# Substitutions at a nanobody interface with muramidase

The muramidase surface covered by this nanobody is built from helices and their adjoining loops. It presents a tryptophan, a leucine, an isoleucine and neighbouring prolines, interspersed with aspartates and accessible backbone groups. All structures and outcomes described here come from computation, and none has been measured.

Target sequence: MNKQQLLDLVVRPTLAEIPNGPSGETAIMMIIAHESRRGEFLKQWPTGPAWGLIQMEVKTHDDTWLHGDSIWDNARTLGIIGTDDIPPPHYSRLAWDLRYNVFMARQRLFMKPGALPTDLARLSRYLKKHWNSVGGAASETSYMDDYLKW

Starting nanobody sequence: QVQLQESGGGLVQPGGSLRLSCAASGFTFGDYPMYWVRQAPEKGLEWVSTIKSKKNKTYYKDSVKGRFTVSRDNAKNTLYLQMNSLKPEDAAQYYCAKPTGWSPDGGLIIDSRGQGTQVTVSS

The two are predicted to dock like this:
């Protein structure tokens, strides 16, 4: 997937409509770079429970909607849900909705402690610690390395 | 074991008020969002209101917004629904719910709810 097009047409416009800090765009680009090999696959390859560009597992998707503080408000602002809709949308939306991937990744990161680091190496370590699931194989540099070689 | 018990329903005239209560046990009540849902005869469950656990944010179906108020008392493990300006279309069995998951099709799974409490609105 083209890095600059994804940033300019999807990631940046989506995050501009909701609360976001200076590192949010880079964090999401790092997640996509690492988790789906820069958008190479939309379902966990060759098998598994993860969906979309961000490779979010169904349980994580549902937990984010259940426990996220402002996720309903932010979803309404982006038009992801209507005011009478009971969230969540079906998790398979991660496979076909690029903006939904950006949204869900950002909402999951809001649940994690501390501000997103602005330095690339520190941001990569932050994502290893807080995004990577228990027992994940990523190293502290994996997110940065995959992002930079994109 | 999760247990939920609703109370406070009854018969009221249009424009009347009721306050529903939901006593909760068997889980850490303050860690979970809580839902009010209702079911009219021949209908599926309809979402009414949600209250989040941490900042106590509240959400309402559009048709009840401004008339209903959801609240919680974490010290008493109790969820409340204040219903004002009741209309005939509000008549239903009301349930509080702790969601246990979501169906593969994106629907709410309410495995943990009480027997419900009946709200009847008649002129």
């Amino acid at each position: 997937m083209n890095k600059q097009q994804l940033l300019d047409l999807v990631v940046r416009p989506t995050l501009a409509e909701i609360p976001n800090g200076p590192s949010g765009e880079t964090a999401i680009m790092m997640i996509i770079a690492h988790e789906s090999r820069r958008g190479e696959f939309l379902k966990q390859w060759p098998t598994g429970p993860a969906w979309g560009l961000i490779q979010m597992e169904v349980k994580t998707h549902d937990d984010t909607w259940l426990h996220g503080d402002s996720i309903w408000d932010n979803a309404r602002t982006l038009g992801i849900i209507g005011t009478d809709d009971i969230p969540p949308p079906h998790y398979s939306r991660l496979a076909w909705d690029l903006r939904y991937n950006v949204f869900m990744a950002r909402q999951r990161l809001f649940m994690k402690p501390g501000a997103l680091p602005t330095d690339l190496a520190r941001l990569s370590r932050y994502l290893k610690k807080h995004w990577n699931s228990v027992g994940g194989a990523a190293s502290e540099t994996s997110y940065m390395d995959d992002y930079l070689k994109w | 074991q999760v247990q939920l018990q609703e109370s406070g329903g009854g018969l009221v005239q249009p424009g009347g008020s009721l306050r529903l209560s939901c006593a909760a046990s068997g889980f850490t009540f303050g860690d979970y969002p809580m839902y009010w849902v209702r079911q009219a005869p021949e209908k599926g469950l309809e979402w009414v209101s949600t209250i989040k656990s941490k900042k106590n944010k509240t959400y309402y179906k559009d048709s009840v917004k401004g008339r209903f108020t959801v609240s919680r008392d974490n010290a008493k493990n109790t969820l409340y629904l204040q219903m004002n300006s009741l209309k005939p279309e509000d008549a239903a069995q009301y349930y509080c719910a702790k969601p246990t998951g979501w169906s593969p099709d994106g629907g709410l799974i309410i495995d943990s709810r009480g027997q419900g409490t009946q709200v009847t609105v008649s002129s």

In the starting model, binder Y35, W47, T50, K52 and Y59 gather around target W72. The binder's CDR1 loop lies against target L66 and H67, CDR2 makes polar contacts between target W65 and D73, and CDR3 reaches target D62, L66 and the loop from I86 to H90. Each design is made from, and compared with, the best one so far, called the incumbent.

## 1. Y35->R/D105->N

With Y35->R/D105->N, predicted affinity decreases sharply. Binder Y35 originally rests against target W72, while binder D105 only grazes target H90. The variant cannot be placed reliably on the target. A charge replacing an aromatic ring beside the tryptophan is a plausible cause, although the substitutions are not separated here.

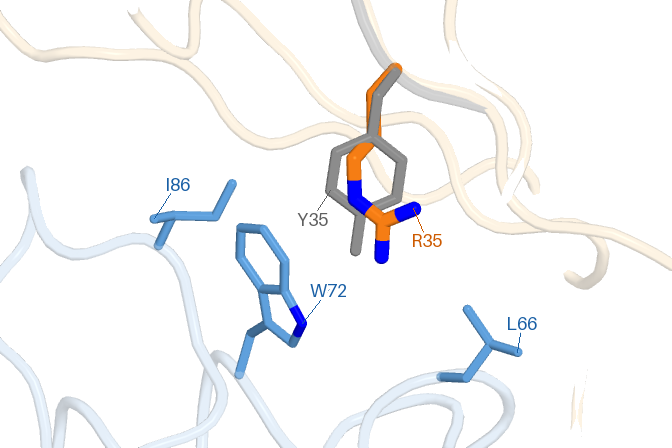
Y35->R laid onto the earlier pose, with the old side chain in gray, the new one in orange, and target L66, W72 and I86 in blue. Throughout, dashed lines are the polar contacts of just the one model drawn; some don't hold up in repeat predictions, and the text doesn't count them.

## 2. Y35->A

On its own, Y35->A is predicted to be very harmful. Alanine removes the CDR1 ring that meets target W72, and no dependable binding arrangement emerges. Since this substitution adds neither charge nor bulk, losing the tyrosine appears sufficient to undermine the interface.

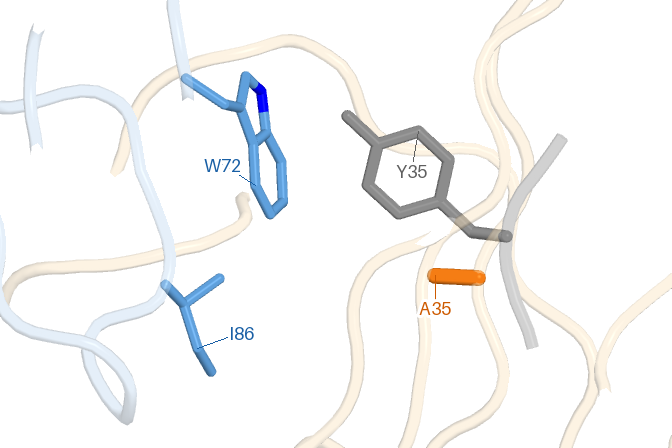
Y35->A beside target W72 and I86.

## 3. Y59->F/D105->Y

The modelled interface deteriorates greatly with Y59->F/D105->Y. In CDR2, binder Y59 lies against target W72 and D73 and hydrogen bonds to the latter. Phenylalanine keeps the ring but lacks the hydroxyl for that bond. This may explain the loss, but the variant's placement is uncertain, and the new tyrosine near target H90 could contribute.

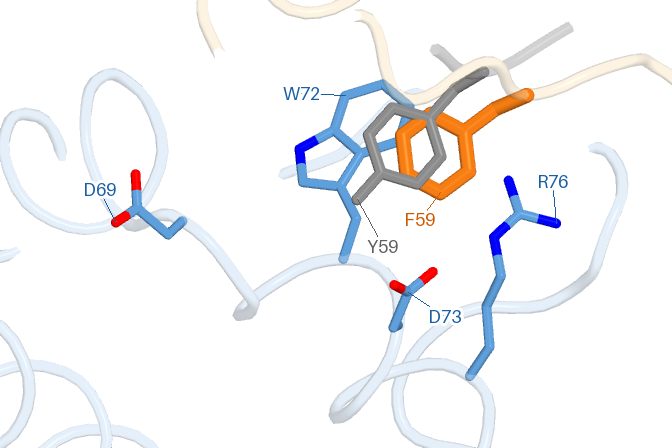
Y59->F with target D69, W72, D73 and R76.

## 4. K52->Y/K57->N

Predicted affinity decreases with K52->Y/K57->N. In the incumbent, binder K52 hydrogen bonds to the backbone of target W65, L66 and G68, while binder K57 bonds to target S70 and forms a salt bridge with D73. The new contacts cannot be assigned, but removing both positive charges probably suits this acidic surface poorly.

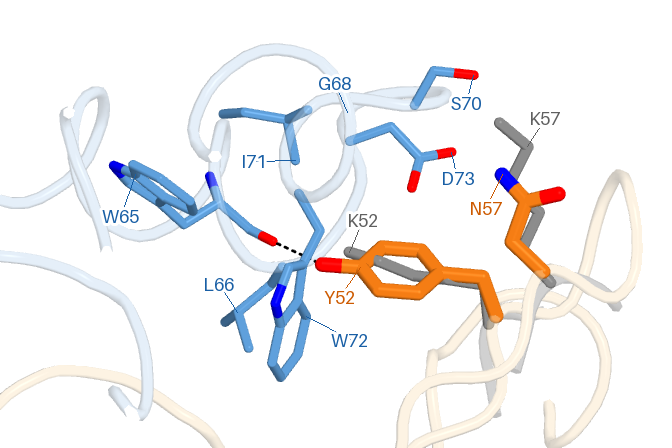
K52->Y/K57->N among target W65, L66, G68, S70, W72 and D73.

## 5. Y59->R/D105->R

Y59->R/D105->R brings a large decrease in predicted affinity. An arginine at binder position 59 could in principle pair with target D73, yet no convincing complex results. Loss of the tyrosine ring against target W72 may be responsible, though the charge reversal at binder position 105 cannot be excluded.

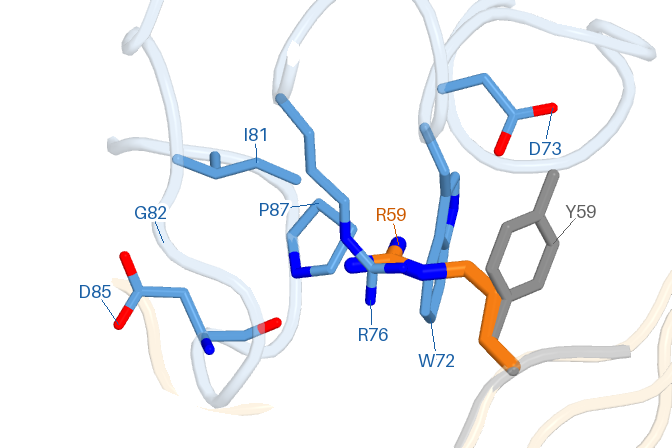
Y59->R superimposed on the earlier pose, near target W72, D73 and R76.

## 6. K52->E

The single substitution K52->E is predicted to be severely harmful. Lysine donates hydrogen bonds to the backbone of target W65, L66 and G68 and leans against W72. Glutamate cannot donate to backbone carbonyls and would face them with a negative charge, which likely explains why the variant finds no well-defined position.

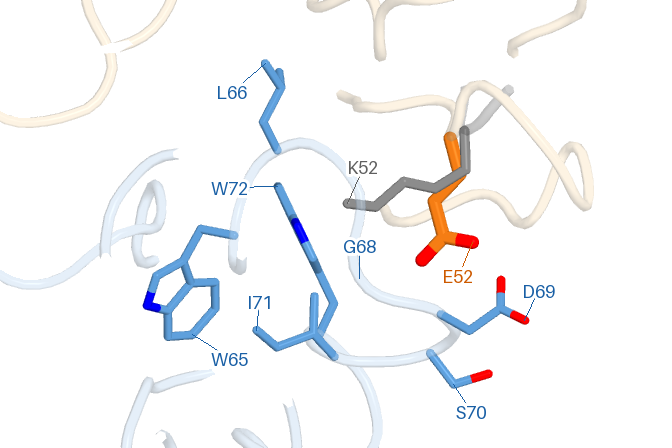
K52->E with target W65, L66, G68, D69 and W72.

## 7. Y59->K

Under Y59->K, the modelled interface deteriorates markedly. The variant cannot be positioned with confidence, and here binder position 59 alone is responsible. A positive charge near target D73 seems a poor replacement for a rigid ring that touches W72 while presenting a hydroxyl to the aspartate. The starting design remains the incumbent.

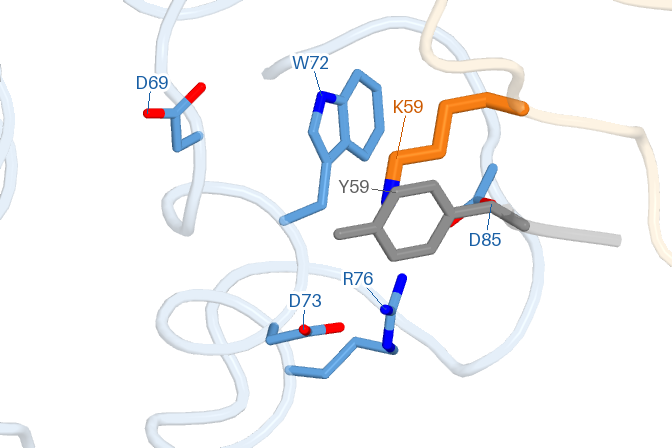
Y59->K near target D69, W72, D73 and R76.

## 8. W102->F

Predicted affinity increases with W102->F, and this design becomes the incumbent. The CDR3 tryptophan contacts target D62, P87 and P88. Phenylalanine keeps target D62 and P88 but exchanges P87 for L66. The smaller ring seems to fit better against the helical side of the site, where the leucine offers a hydrophobic partner.

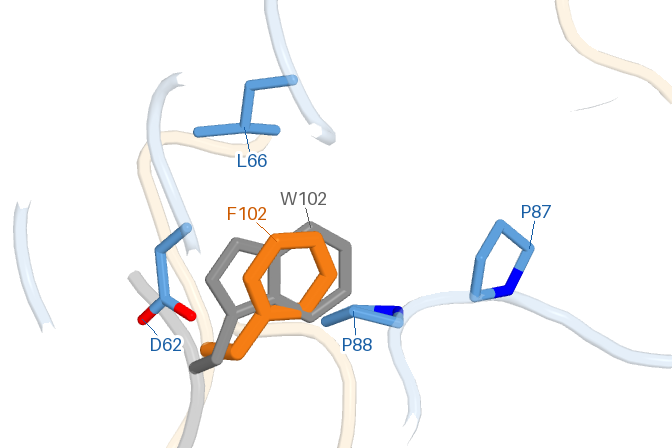
W102->F among target D62, L66, P87 and P88.

## 9. N56->G

N56->G is predicted to be harmless, but brings no clear gain and is not kept. Binder N56 has no consistent target contact, and the glycine only brushes target D69. The hydrogen bond from binder K57 to target S70 disappears, suggesting that this bond contributes little.

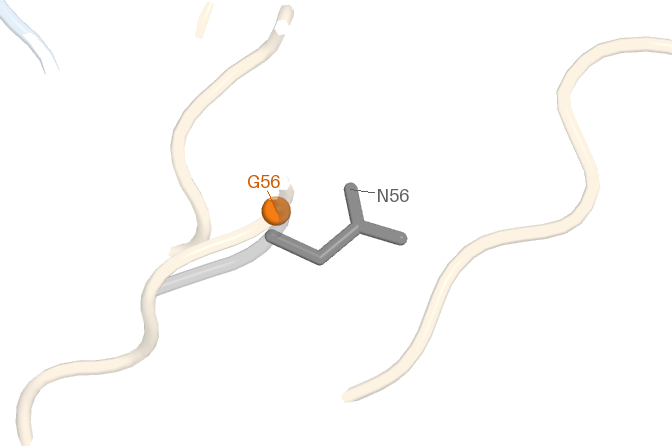
N56->G, with no target residue close enough to be drawn.

## 10. K52->M/P99->V/F102->W/D111->E

The combination K52->M/P99->V/F102->W/D111->E decreases predicted affinity. Methionine resembles lysine in shape but lacks its ammonium group, and the bonds to the target backbone give way to faint contacts. Binder V99 scarcely reaches target L66, binder W102 trades L66 back for P87, and binder E111 has no stable partner.

Elsewhere, binder Y59 loses its hydrogen bond to target D73. A new salt bridge from binder K55 to target D69 and contact between binder L108 and target I86 do not compensate. Earlier designs point to positions 52 and 102 as the likely causes.

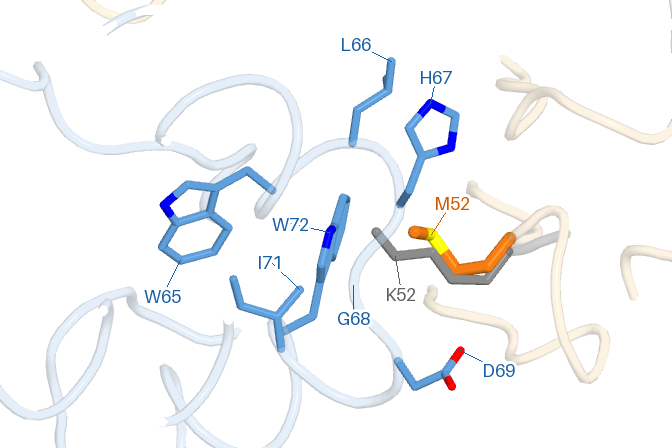
K52->M beside target W65, L66, G68 and W72.

## 11. S53->A

Predicted affinity is essentially unchanged by S53->A, so the incumbent stays. Neither side chain engages the target consistently, and an added contact between binder Y59 and target R76 brings no evident benefit. The serine hydroxyl appears dispensable, despite its place next to binder K52.

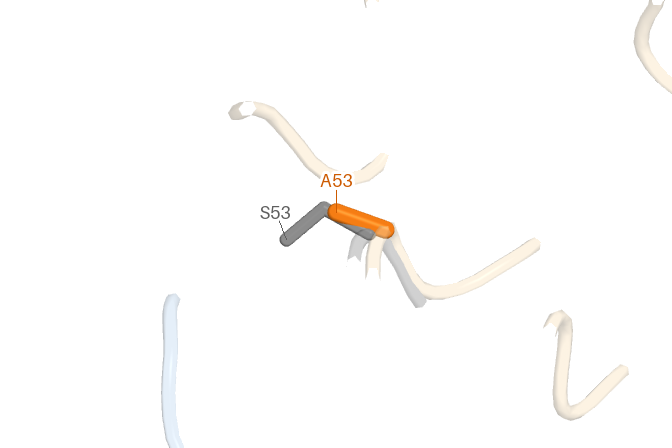
S53->A, without any target residue near enough to show.

## 12. Y32->H/P99->V

The modelled interface improves with Y32->H/P99->V, and both substitutions are carried forward. Binder H32 touches target H67 more lightly than the tyrosine does, while binder V99 preserves the proline's contact with target L66.

The new contacts arise in CDR2, around target D69: binder K52 touches it, the backbone of binder K54 hydrogen bonds to it, and binder Y59 bonds to its backbone. Meanwhile, binder W47 loses contact with target D84, and binder K57 its bond to target S70. A small resettling of the nanobody may underlie the gain, which cannot be assigned to either substitution alone.

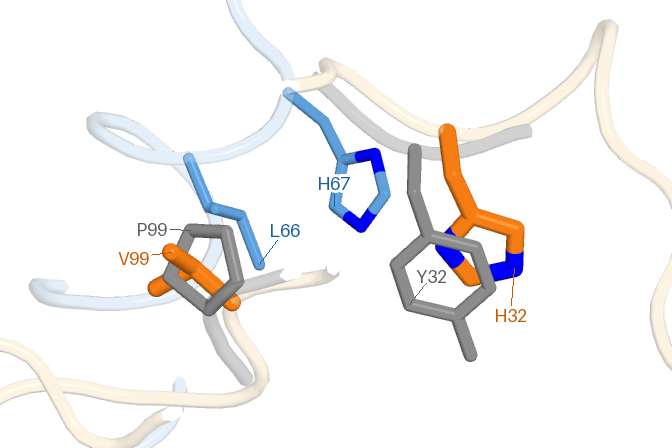
Y32->H/P99->V with target L66 and H67.

## 13. F102->L

F102->L is predicted to be harmful. Leucine contacts target P87 and P88 but gives up target D62 and L66, and a salt bridge between binder K61 and target D84 is also lost. Like the original tryptophan, it meets the prolines without engaging L66. Shape therefore seems to matter here in addition to hydrophobicity.

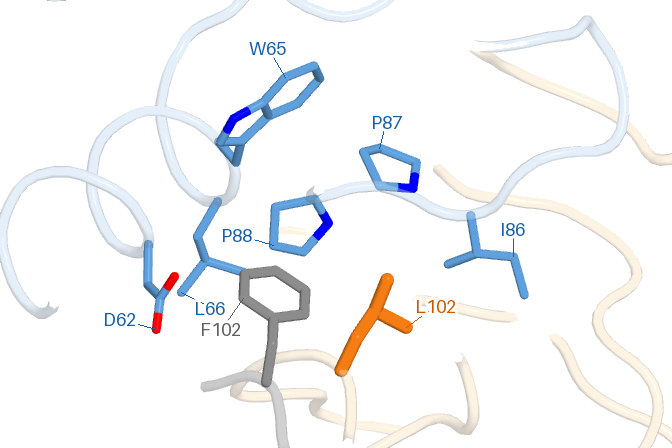
F102->L among target D62, L66, P87 and P88.

## 14. D31->F/Y59->W/F102->M/P104->N

A steep decrease in predicted affinity follows D31->F/Y59->W/F102->M/P104->N. The resulting complex is too uncertain to interpret. In the incumbent, binder D31 and P104 only skim target H67 and H90, respectively. Suspicion thus falls mainly on the loss of binder Y59, which bonds to target D69 and D73, and of the ring at binder position 102.

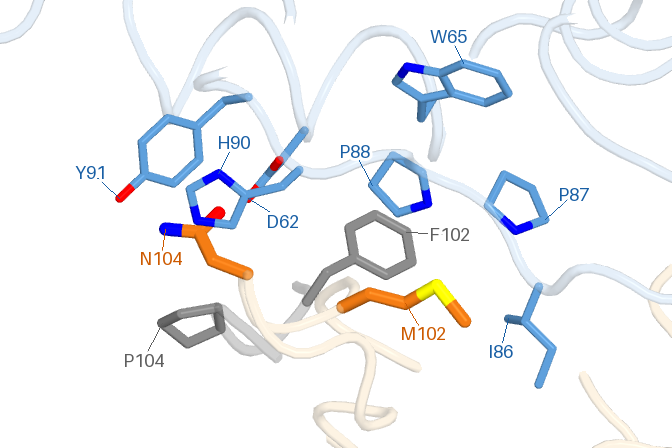
F102->M/P104->N laid onto the earlier pose, with target D62, P87, P88, H90 and Y91.

## 15. T50->V/Y59->N

With T50->V/Y59->N, the modelled interface deteriorates greatly. Both new side chains still touch target W72, but binder N59 hydrogen bonds to target R76 in place of D73 and the D69 backbone. Binder K52 loses its contact with target D69, binder K54 its bond to D69, and binder K57 its contact with target S70, although binder P33 gains target H67. The short asparagine may fail to hold CDR2 in place, but the valine could share the blame.

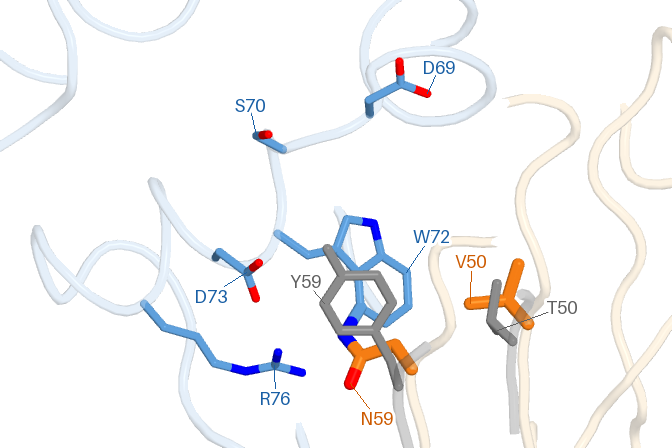
T50->V/Y59->N near target D69, S70, W72, D73 and R76.

## 16. K57->S/Y59->E/V99->I/P104->N

K57->S/Y59->E/V99->I/P104->N is predicted to be highly harmful. Serine cannot maintain the salt bridge from binder position 57 to target D73, and glutamate puts a like charge where the tyrosine bonds to that aspartate. Electrostatic mismatch is a reasonable inference, but without a trustworthy structure the roles of the CDR3 substitutions remain open.

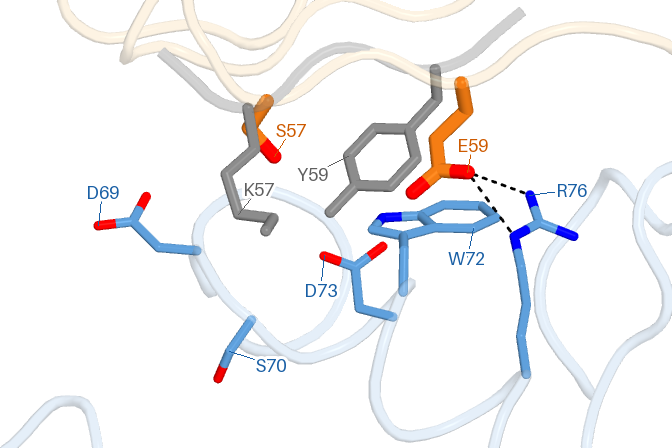
K57->S/Y59->E with target D69, S70, W72, D73 and R76.

## 17. K54->H/N56->G/T100->S/S103->D

Predicted affinity increases with K54->H/N56->G/T100->S/S103->D, which becomes the incumbent. Binder H54 stays against target D69, though without the backbone hydrogen bond seen with lysine. Binder S100, like the threonine, makes only glancing contact with target L66, and binder positions 56 and 103 have no persistent partner before or after. These contacts do not explain the improvement.

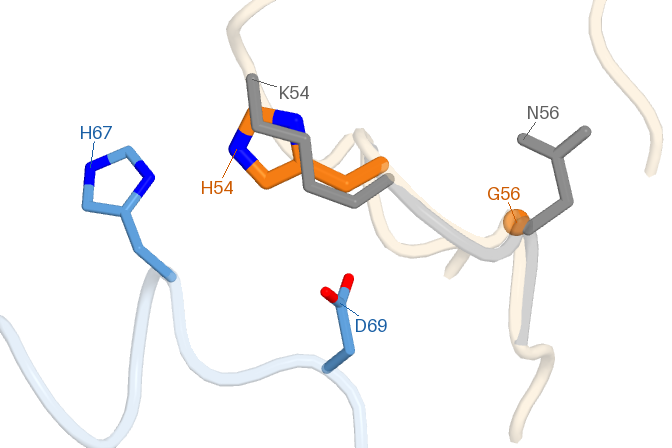
K54->H/N56->G beside target H67 and D69.

## 18. K52->I/H54->K/S100->T/F102->W

The modelled interface deteriorates severely under K52->I/H54->K/S100->T/F102->W. Binder I52 cannot reproduce the lysine's bonds to the target backbone and hardly reaches target L66. CDR2 loosens more widely: binder position 54 leaves target D69, and binder K55, K57 and Y59 lose, respectively, a bond to target D69, contact with S70 and a bond to D73.

In CDR3, T100 remains peripheral, P104 settles against target H90, and W102 adds contacts with target W65 and P87, including a bond to the P87 backbone. This broader CDR3 contact apparently cannot offset the disruption of CDR2.

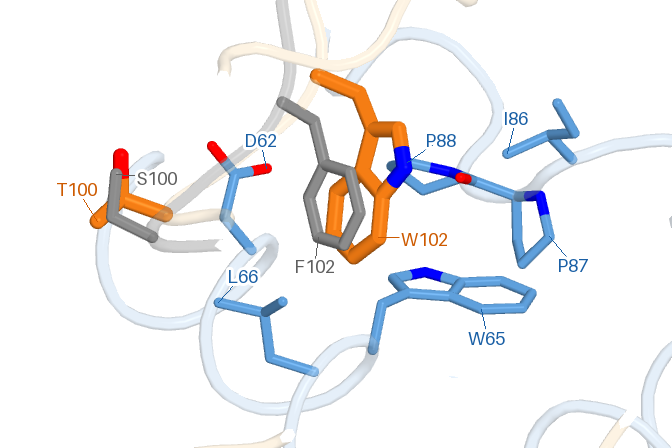
S100->T/F102->W with target D62, W65, L66, I86, P87 and P88.

## The resulting design and the target's preferences

Design 17 is the best overall. It carries Y32->H/K54->H/N56->G/P99->V/T100->S/W102->F/S103->D relative to the start. Its modelled interface is greatly improved, although predicted with only moderate confidence.

Final sequence: QVQLQESGGGLVQPGGSLRLSCAASGFTFGDHPMYWVRQAPEKGLEWVSTIKSHKGKTYYKDSVKGRFTVSRDNAKNTLYLQMNSLKPEDAAQYYCAKVSGFDPDGGLIIDSRGQGTQVTVSS

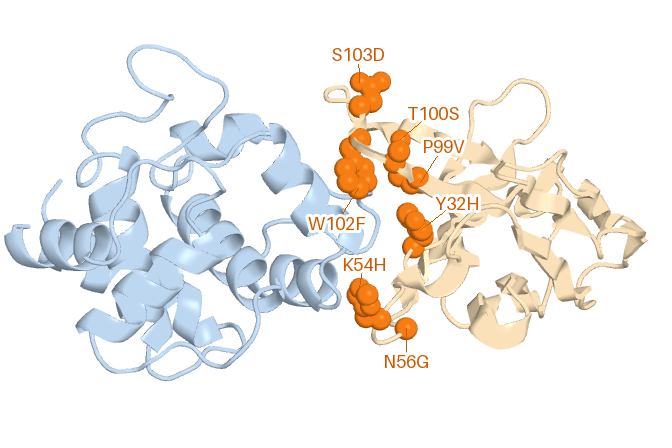
The whole final complex, with the target in pale blue, the binder in pale orange, and side chains that differ from the start as orange spheres.

The predictions favor a binder that surrounds target W72 while satisfying the polar groups beside it. Lysine at binder position 52 donates hydrogen bonds to the backbone of target W65, L66 and G68. Tyrosine at binder position 59 combines ring contact on target W72 with bonds to D73 and the D69 backbone. Every design replacing either residue fares worse. Binder Y35 also seems worth keeping, although it is tested only in the starting design and is not among the final model's main contacts. Lysine at binder position 57 complements target D73, but its contribution is never isolated.

In CDR3, the predictions prefer phenylalanine to tryptophan or leucine at position 102, where it spans target D62, L66 and P88. Binder P33 and V99 give target L66 further nonpolar cover, and binder W47 and L108, neither of them varied, do the same for target I86. Binder positions 53 and 56 tolerate smaller residues, whereas the substitutions at 32, 54, 99, 100 and 103 are supported only in combination.

The models argue against acidic or purely hydrophobic replacements for binder K52, against exchanging the tyrosines at 35 and 59 for charged or short side chains, and against gaining contacts elsewhere at the expense of the CDR2 hydrogen bonds.